# Editing an antibody Fv against the phenylalanine–tRNA ligase beta subunit

The target is the phenylalanine–tRNA ligase beta subunit from Burkholderiales, possibly a single domain of it.

Target sequence: MDFFDVKGDVQALCAGAGELDWSPSSHPALHPGRSAEAHLNGHVLGVVGELHPLWVQRYNLQQAPVVFELDAAMLQVQAMPAFQPINRMPMVQRDLAFQVSVAIRYADMEAAMRSALKNEPLCGIIRSAQIFDIFQPQGEAELKSIAFRLRLQDVQTLTDARVDAACNALIDVVTRATGAQLRH

Starting binder, with heavy (HC) and light (LC) chains each numbered sequentially: VH: EVQLVESGGGLVQPGGSLRLSCAASGFDISDYIIHWVRQAPGKGLEWVAYIITYEGDTSYADSVKGRFTISADTSKNTAYLQMNSLRAEDTAVYYCARTEPPEPFSLSAILYLPIAYWGQGTLVTVSS VL: DIQMTQSPSSLSASVGDRVTITCRASQSVLRGLAWYQQKPGKAPKLLIYSASSLQSGVPSRFSGSRSGTDFTLTISSLQPEDFATYYCQQNFSGVQTFGQGTKVEIK

This is the structural model for those sequences.
Amino acid sequence: MDFFDVKGDVQALCAGAGELDWSPSSHPALHPGRSAEAHLNGHVLGVVGELHPLWVQRYNLQQAPVVFELDAAMLQVQAMPAFQPINRMPMVQRDLAFQVSVAIRYADMEAAMRSALKNEPLCGIIRSAQIFDIFQPQGEAELKSIAFRLRLQDVQTLTDARVDAACNALIDVVTRATGAQLRH
Amino acid sequence: EVQLVESGGGLVQPGGSLRLSCAASGFDISDYIIHWVRQAPGKGLEWVAYIITYEGDTSYADSVKGRFTISADTSKNTAYLQMNSLRAEDTAVYYCARTEPPEPFSLSAILYLPIAYWGQGTLVTVSS
Amino acid sequence: DIQMTQSPSSLSASVGDRVTITCRASQSVLRGLAWYQQKPGKAPKLLIYSASSLQSGVPSRFSGSRSGTDFTLTISSLQPEDFATYYCQQNFSGVQTFGQGTKVEIK
């Protein structure tokens, strides 16, 4: 389990509790490049990161653990919940890989995805979009590849045509917002 | 025995420079976080800076950023505070201090390392 | 920067009194709070770390607690050697901050 997996788990834990945002962490116990501060509804929720290399070396650890702490009291603060029926229909999964300039931040990609999920009617069946792989393509020093796993569900059985339409609408928003290109 | 001994304090004119030294004994500074904390006469404590000597990661209070530089020479087991463009409000006793990492290792304790060992301080007076 | 506000700024107490000092953070710092004691002309001494953990060698009459962004240092039965100034400090952020201090004086 790496830093991105734990970040994704925090995202899932906060589902329904409000708007979760991330910012760089300056926490001295954590890796300066692989750590983040979590904000829920504009307030500090906690911190996630790899342990700082100083402590990995000092305690002779085989690899840097991912460390996190969240304020559990904030997770219990919710607005009056609206009724949300339980959806028992099967989920469909699709993986999309984008090639994008190294200058584009992960936050920019996530913001474009969020915008599509919020604003595009065809994307309404997309329940989640989650990063599961990041790599730099061979021979392309100015590009990186970011892979997203989409989970789709509707109140009715999904057809391939509806799944494809939702994915294509999402791809269109992300491409316009970031210049990202879908990898085949 | 863990000891931290500050030196280099004194009287300096506004706009001047001074370098403080913190000589450590009983431990290797490359294994710890070293802090500078100051206290103006009759006032409270003010955190100034830290260095993580393993990687050279530093952090500074806004009041000193751009004017002060924390550094270390691990071969002399000594940390330094270079103070430039000094102002009257920089007048204080300057403490060198070290964190206390948990023994044994503890994920829950490592997140909040307190400042457990303090030197006796060195006085810096900035006055015309 | 995270502001740490202590209250009261000073208090007078007698030996044997229960003393409570409060520190409020301007945002959540989780458990990243420590308490220090300082006597005139001396360096500070660590009492409490991680909000509630007692430092080795510190008497058990000292205790710390957390409720959200509010932190409390309690001295259950004040002793003559406890007349000092007390500071809280957040160490959650890379930019660390102290409270302004609470002076405990002999009544």
């Amino acid at each position: 389990m790496d830093f991105f997996d734990v970040k994704g788990d925090v995202q899932a834990l906060c589902a329904g509790a409000g708007e979760l945002d991330w910012s760089p962490s300056s926490h001295p116990a954590l890796h300066p490049g692989r750590s983040a501060e979590a904000h829920l509804n504009g307030h500090v929720l906690g911190v996630v990161g790899e342990l700082h290399p100083l402590w990995v070396q000092r305690y002779n650890l085989q690899q840097a653990p991912v460390v996190f702490e969240l304020d559990a009291a904030m997770l219990q603060v919710q607005a009056m919940p609206a009724f949300q029926p339980i959806n028992r229909m099967p989920m469909v999964q699709r993986d999309l890989a984008f090639q994008v300039s190294v200058a584009i931040r992960y936050a920019d990609m996530e913001a474009a995805m969020r915008s599509a999920l919020k604003n595009e009617p065809l994307c309404g069946i997309i329940r989640s979009a989650q990063i599961f792989d990041i790599f730099q393509p061979q021979g392309e020093a100015e590009l990186k590849s970011i892979a997203f796993r989409l989970r789709l569900q509707d109140v009715q059985t999904l057809t391939d045509a509806r799944v494809d339409a939702a994915c294509n609408a999402l791809i269109d928003v992300v491409t316009r917002a970031t210049g990202a290109q879908l990898r085949h | 025995e863990v000891q931290l001994v500050e030196s280099g304090g004194g009287l300096v004119q506004p706009g001047g420079s001074l370098r403080l030294s913190c000589a450590a004994s009983g431990f290797d500074i490359s294994d710890y976080i070293i802090h500078w904390v100051r206290q103006a006469p009759g006032k409270g404590l003010e955190w100034v800076a830290y260095i993580i000597t393993y990687e050279g990661d530093t952090s500074y209070a806004d009041s000193v950023k751009g004017r002060f530089t924390i550094s270390a020479d691990t071969s002399k087991n000594t940390a330094y505070l270079q103070m430039n463009s000094l102002r009257a409000e920089d007048t204080a006793v300057y403490y060198c201090a070290r964190t206390e990492p948990p023994e044994p290792f503890s994920l829950s304790a490592i997140l909040y390392l307190p400042i457990a060992y303090w030197g006796q301080g060195t006085l810096v007076t900035v006055s015309s | 920067d995270i502001q740490m506000t202590q209250s009261p700024s000073s208090l007078s107490a007698s030996v044997g009194d229960r003393v409570t000092i409060t520190c409020r953070a301007s945002q959540s710092v989780l458990r990243g709070l420590a308490w220090y004691q300082q006597k005139p002309g001396k360096a500070p001494k660590l009492l409490i770390y991680s909000a509630s953990s007692l430092q080795s060698g510190v008497p058990s009459r000292f205790s710390g607690s957390r409720s959200g962004t509010d932190f409390t240092l309690t001295i259950s039965s004040l002793q003559p050697e406890d007349f000092a100034t007390y500071y809280c400090q957040q160490n959650f952020s890379g930019v660390q901050t102290f409270g302004q201090g609470t002076k405990v004086e002999i009544k």

All structures and outcomes here come from computation, not from an assay.

## HC S30D

What's the verdict on HC S30D?

Result: Neutral, with predicted binding unchanged. Serine and aspartate both only graze target Leu54, so this CDR-H1 position seems peripheral. The starting design remains the template, the best design so far.

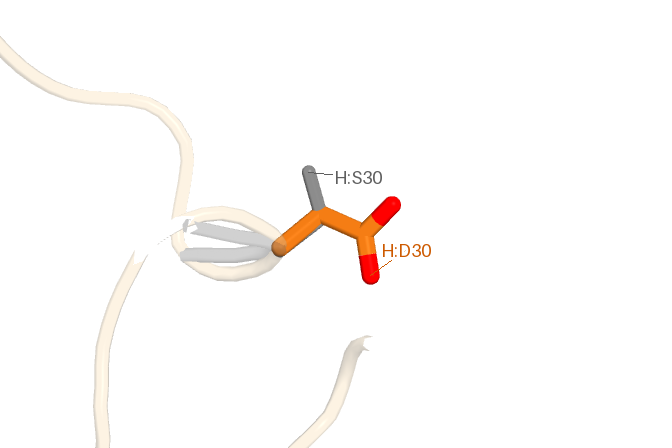
HC S30D is shown with no target residue near enough to draw; in close-ups, old side chains are gray, new ones orange and target residues blue. Throughout, dashed lines are the polar contacts of just the one model drawn; the text follows the consensus of the predictions, so the two can differ.

## HC I52T/D57R/L107I

Say we engineer in HC I52T/D57R/L107I. Gain, loss or no real change?

Result: No real change is predicted. In CDR-H2, Thr52 rests on target Pro28 instead of His52 and Leu54, while Arg57 swaps a hydrogen bond to target His52 for bonds to the Pro28 and Leu30 backbone. In CDR-H3, Ile107 keeps target Val67 but loses Pro65. These trades may cancel, and the template stays.

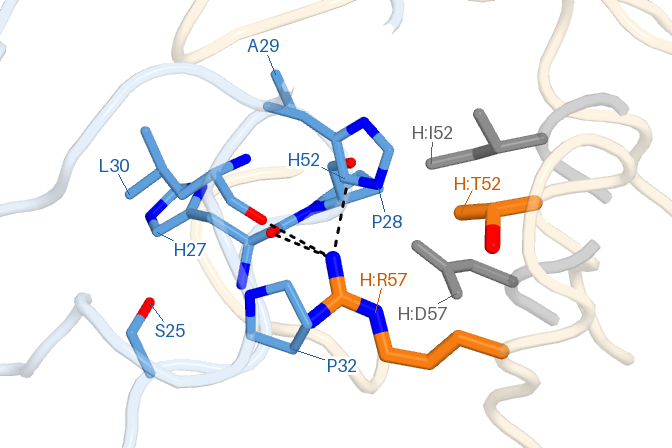
HC D57R and I52T are shown near target Pro28, Leu30 and His52.

## HC Y112W and LC F92Y/S93G

Claim: this mutant binds better than the template. Agree or disagree?

Result: Disagree; it is modelled as about equal. HC Trp112 preserves tyrosine's hydrogen bond to target Glu69 and also touches His27. LC Tyr92 adds hydrogen bonds to target Glu37 and His27 but gives up packing on His27 and Val44. LC position 93 is marginal either way. These aromatic swaps look tolerated, but are not kept.

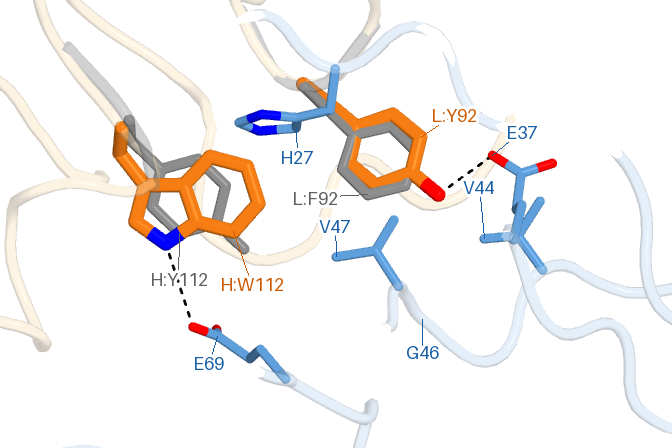
LC F92Y and HC Y112W are shown with target His27, Glu37, Val47 and Glu69.

## HC F105L and LC N91D/S93G

How does HC F105L with LC N91D/S93G fare?

Result: Neutral; computed binding holds level. The smaller HC Leu105 loses target Leu51 but still covers Tyr59 and Leu61, suggesting that this hydrophobic patch does not demand a ring. Both LC positions only skim the target. The template stands.

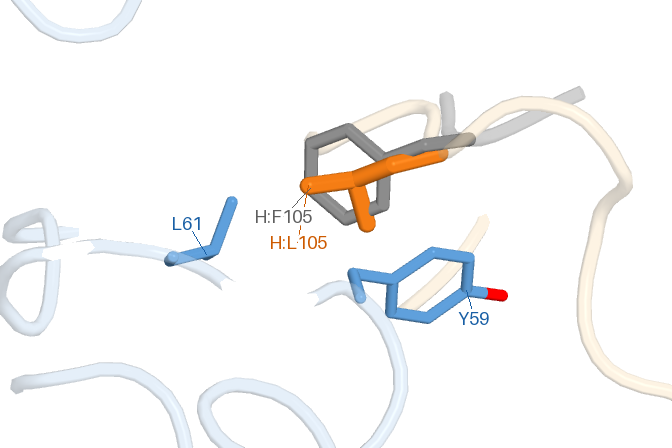
HC F105L is shown beside target Tyr59 and Leu61.

## LC G94R

Suppose we introduce LC G94R. Gain, loss or no real change?

Result: A predicted loss. Gly94 in CDR-L3 hydrogen-bonds through its backbone to target Ser26. Arginine keeps only part of that bonding and lies against target Ser26 and Pro28, while HC Tyr54 loses its bond to target Gln57. A bulky side chain may disturb this close approach, and the edit is dropped.

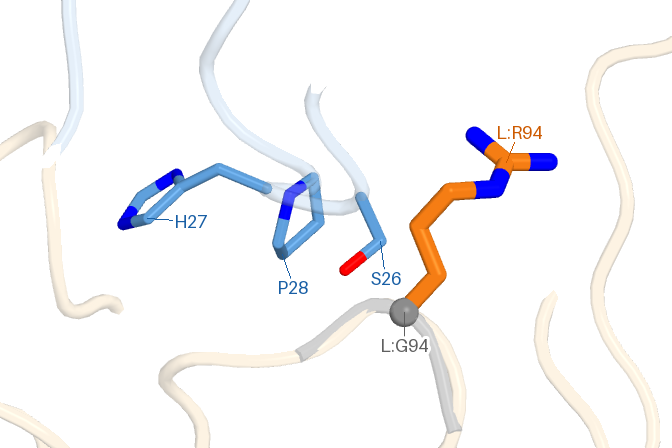
LC G94R is shown with target Ser26, His27 and Pro28.

## HC D31E/E103Y and LC S28N

Claim: these edits improve on the template. Agree or disagree?

Result: Agree, it is predicted to bind better. In CDR-L1, Ser28 merely packed on target Val44; the longer amide of Asn28 also hydrogen-bonds to the Val44 backbone and Asp71. HC position 31 goes from light contact to a backbone hydrogen bond with target Arg58. HC Tyr103 forfeits glutamate's salt bridge to Arg58 and finds no lasting partner. No edit can be credited alone, and together they form the new template.

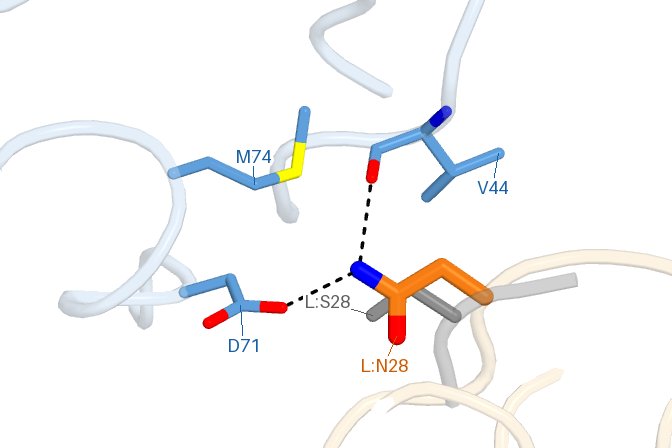
LC S28N is shown with target Val44, Asp71 and Met74.

## HC Y112R

What's the verdict on HC Y112R?

Result: Favourable: predicted binding improves. At this CDR-H3 position, tyrosine packed against and hydrogen-bonded to target Glu69. Arginine forms a salt bridge with it, while LC Arg31 loses its own. A positive charge probably serves this acidic strand residue better from here. Arg112 joins the template.

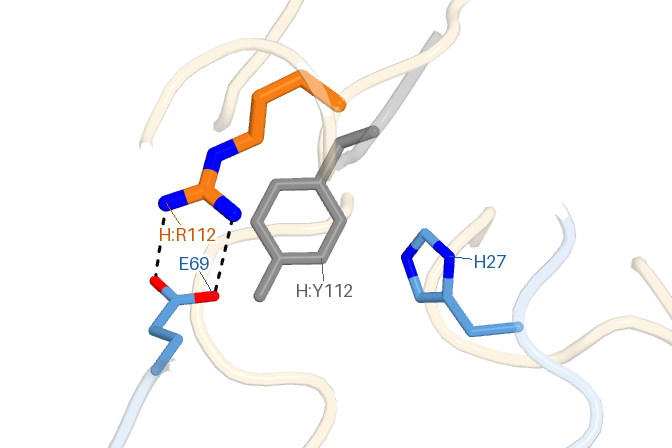
HC Y112R is shown near target His27 and Glu69.

## HC D57E/R112N and LC N28W

Say we make HC D57E/R112N with LC N28W. Gain, loss or no real change?

Result: A large predicted loss. HC Glu57 retains the bond to target His52, but the short, neutral HC Asn112 no longer engages Glu69. LC Trp28 lies across target Val44, Asp71 and Met74 without asparagine's hydrogen bonds. The lost polar pairings are the likely cost, and the mutant is set aside.

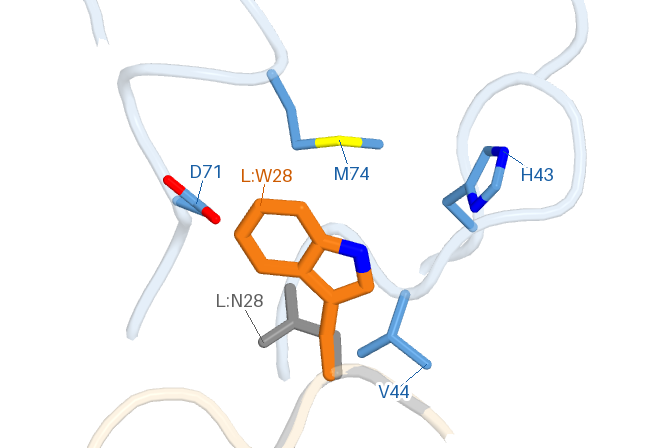
LC N28W is shown with target Val44, Asp71 and Met74.

## HC E31R/Y50A/P102S

Claim: HC E31R/Y50A/P102S beats the template. Agree or disagree?

Result: Disagree; it is predicted to bind far worse. The mutant cannot be placed reliably, so its contacts are unknown. In the template, which stays, HC Glu31 meets target Arg58, HC Tyr50 covers Pro28, and the HC Pro102 backbone bonds to Tyr59. Charge repulsion, lost packing and a looser CDR-H3 are all possible causes.

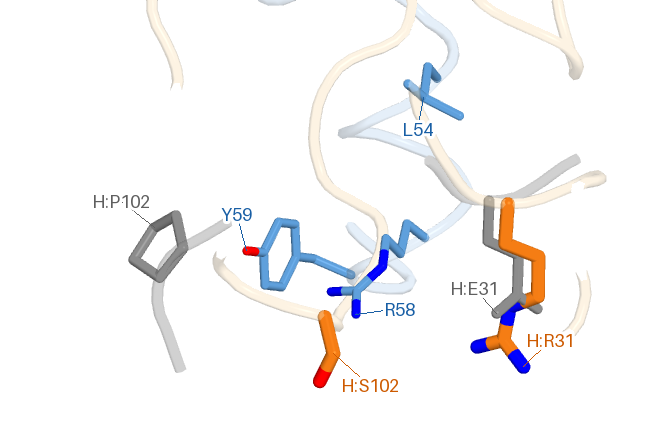
HC E31R and P102S are overlaid on the template's pose near target Leu54, Arg58 and Tyr59.

## HC S108L

How does HC S108L fare?

Result: Neutral, with expected binding about the same. Ser108 in CDR-H3 has no consistent partner. Leucine reaches target Glu69, but HC Ile110 loses Val67, perhaps offsetting any benefit. The template is unchanged.

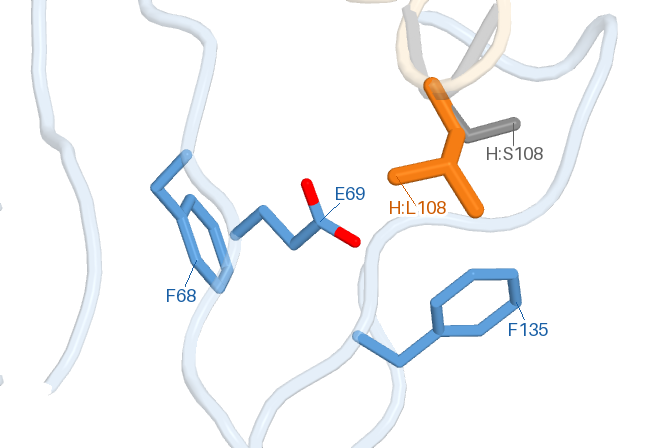
HC S108L is shown with target Phe68, Glu69 and Phe135.

## LC L30H

Suppose we build in LC L30H. Gain, loss or no real change?

Result: A large loss is predicted. Leu30 in CDR-L1 sits against target Gly46, Glu69 and Leu70. Histidine moves to Val44, Leu45 and Asp71, hydrogen-bonding to the Val44 backbone. The binder shifts, and HC Tyr32 stops packing on target Arg58. A polar ring seems a poor fit for leucine's seat on these strands, so leucine stays.

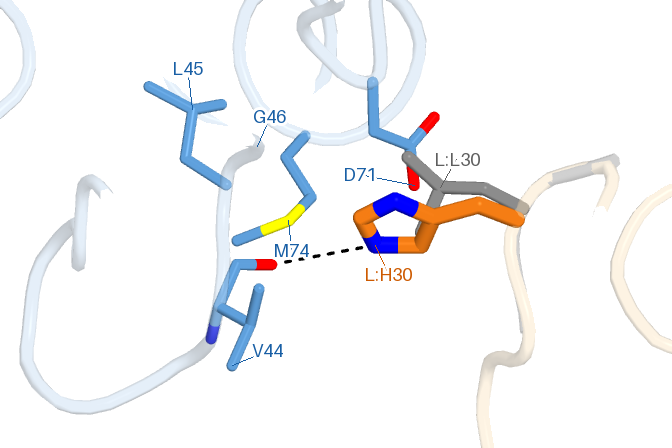
LC L30H is shown with target Val44, Leu45, Gly46 and Asp71.

## LC N91G/G94L/V95L

Claim: LC N91G/G94L/V95L makes a better binder. Agree or disagree?

Result: Disagree; modelled binding is much weaker. LC Leu94 loses glycine's backbone bonding to target Ser26, and LC positions 91 and 95 lose their faint contacts. HC Tyr32 also lets go of target Arg58. As with G94R, bulk at 94 may be responsible, though it is not isolated here. Nothing is kept.

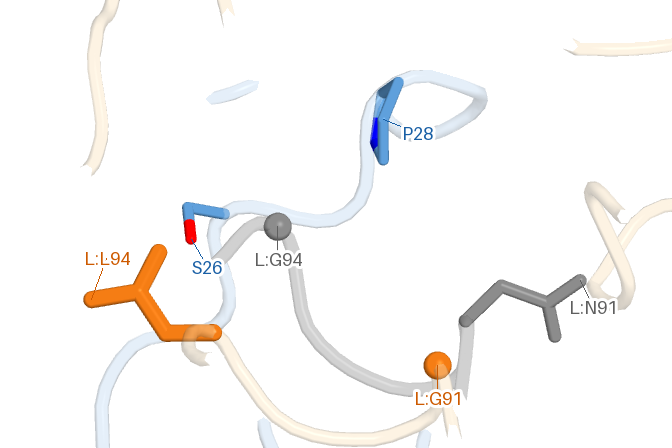
LC G94L and N91G are shown near target Ser26 and Pro28.

## HC I33F/L113G and LC N91R

What's the verdict on HC I33F/L113G with LC N91R?

Result: Unfavourable, with far weaker predicted binding. HC Phe33 keeps isoleucine's contacts with target Pro28 and Trp55 and adds Leu54, while LC Arg91 remains marginal. HC Gly113 removes leucine's packing on target Pro28, Ala29 and Trp55. That hydrophobic gap is a plausible cause, although the larger ring could also crowd the site. The template stays.

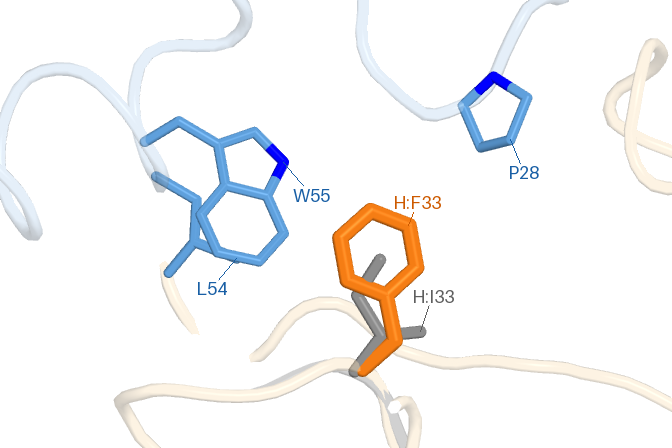
HC I33F is shown with target Pro28, Leu54 and Trp55.

## HC Y50W/T99I/S108L

Say we engineer in HC Y50W/T99I/S108L. Gain, loss or no real change?

Result: A predicted gain. HC Trp50 replaces tyrosine on target Pro28, and its broader ring may cover the proline better. HC Ile99, like threonine, only brushes target Trp55, and HC Leu108 again meets Glu69. Since S108L alone was neutral, the other edits or the combination probably matter, but the contacts do not settle which. This mutant becomes the template.

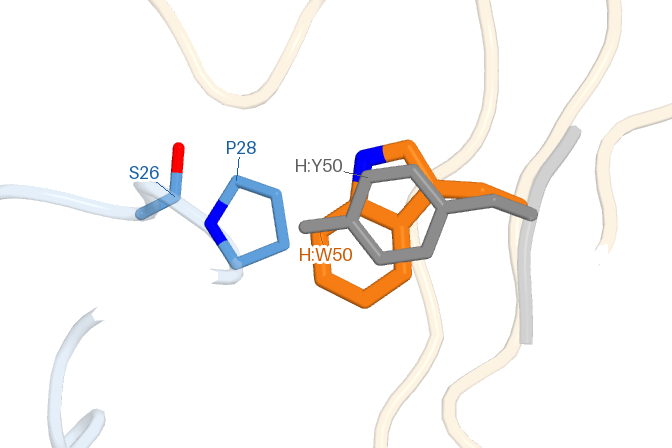
HC Y50W is shown beside target Ser26 and Pro28.

## HC Y32K and LC N28Y/G94S

Claim: this combination outperforms the template. Agree or disagree?

Result: Disagree; computed binding is far worse. HC Tyr32 packed on and hydrogen-bonded to target Arg58, whereas lysine puts a like charge beside it. LC Tyr28 abandons target Val44 and Asp71 for His43. LC Ser94 still bonds to target Ser26. Repulsion and lost hydrogen bonds probably both contribute, and the edits are dropped.

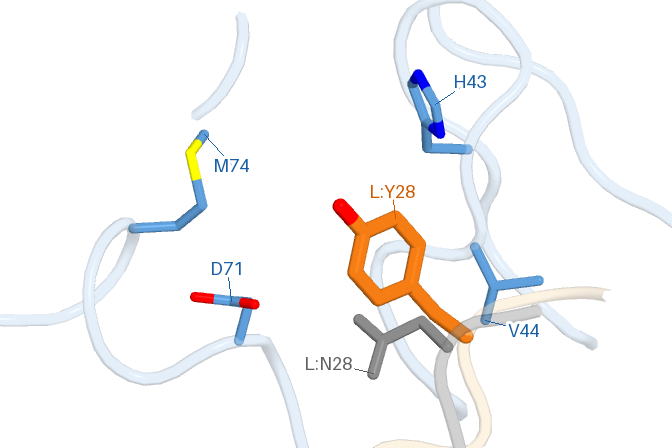
LC N28Y is shown with target His43, Val44 and Asp71.

## HC I33T/P102G and LC N28T

How does HC I33T/P102G with LC N28T fare?

Result: Unfavourable, with a large predicted drop. HC Thr33 hardly reaches target Pro28 and Trp55, which isoleucine covered. HC Gly102 keeps the backbone bond to target Tyr59, but HC Phe105 loses Leu51, Tyr59 and Leu61, perhaps because the loop needs proline's stiffness. LC Thr28 bonds to target Asp71 but no longer to the Val44 backbone. The template stands.

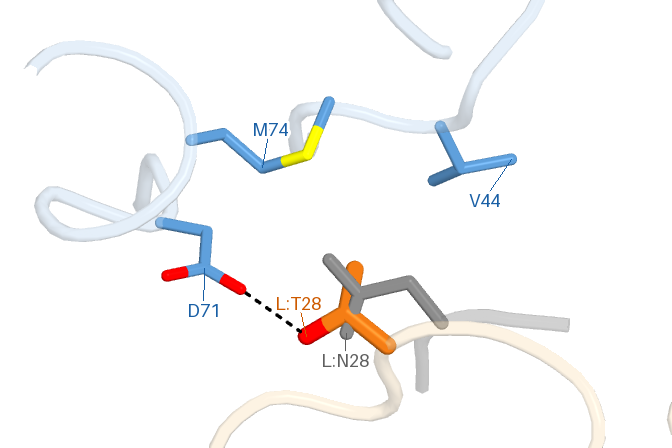
LC N28T is shown with target Val44, Asp71 and Met74.

## What this target wants

The best design carries HC D31E/Y50W/T99I/E103Y/S108L/Y112R and LC S28N, and is predicted to bind far better than the start.

Final sequence: VH: EVQLVESGGGLVQPGGSLRLSCAASGFDISEYIIHWVRQAPGKGLEWVAWIITYEGDTSYADSVKGRFTISADTSKNTAYLQMNSLRAEDTAVYYCARIEPPYPFSLLAILRLPIAYWGQGTLVTVSS VL: DIQMTQSPSSLSASVGDRVTITCRASQNVLRGLAWYQQKPGKAPKLLIYSASSLQSGVPSRFSGSRSGTDFTLTISSLQPEDFATYYCQQNFSGVQTFGQGTKVEIK

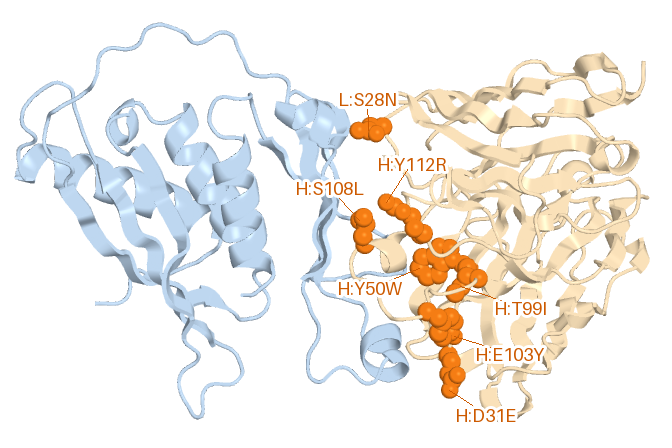
The final complex is shown with the target pale blue, the binder pale orange and the changed side chains as orange spheres.

The predictions favour hydrophobic cover for target Pro28 and Trp55, supplied by HC Ile33 and Leu113, with a large aromatic at HC 50 on Pro28. HC Ile110 and Phe105, or leucine at 105, cover the patch around target Tyr59, probably supported by HC Pro102.

Around this core, they favour arginine at HC 112 for target Glu69, asparagine at LC 28 for the target's Val44 backbone and Asp71, and HC Glu31 and Tyr32 beside target Arg58. LC 30 does best as leucine and LC 94 as glycine.

Single edits argue against histidine at LC 30 and arginine at LC 94. Less certainly, because the edits came in groups, the predictions disfavour positive charge near target Arg58, aromatics at LC 28, and shrinking the hydrophobic core.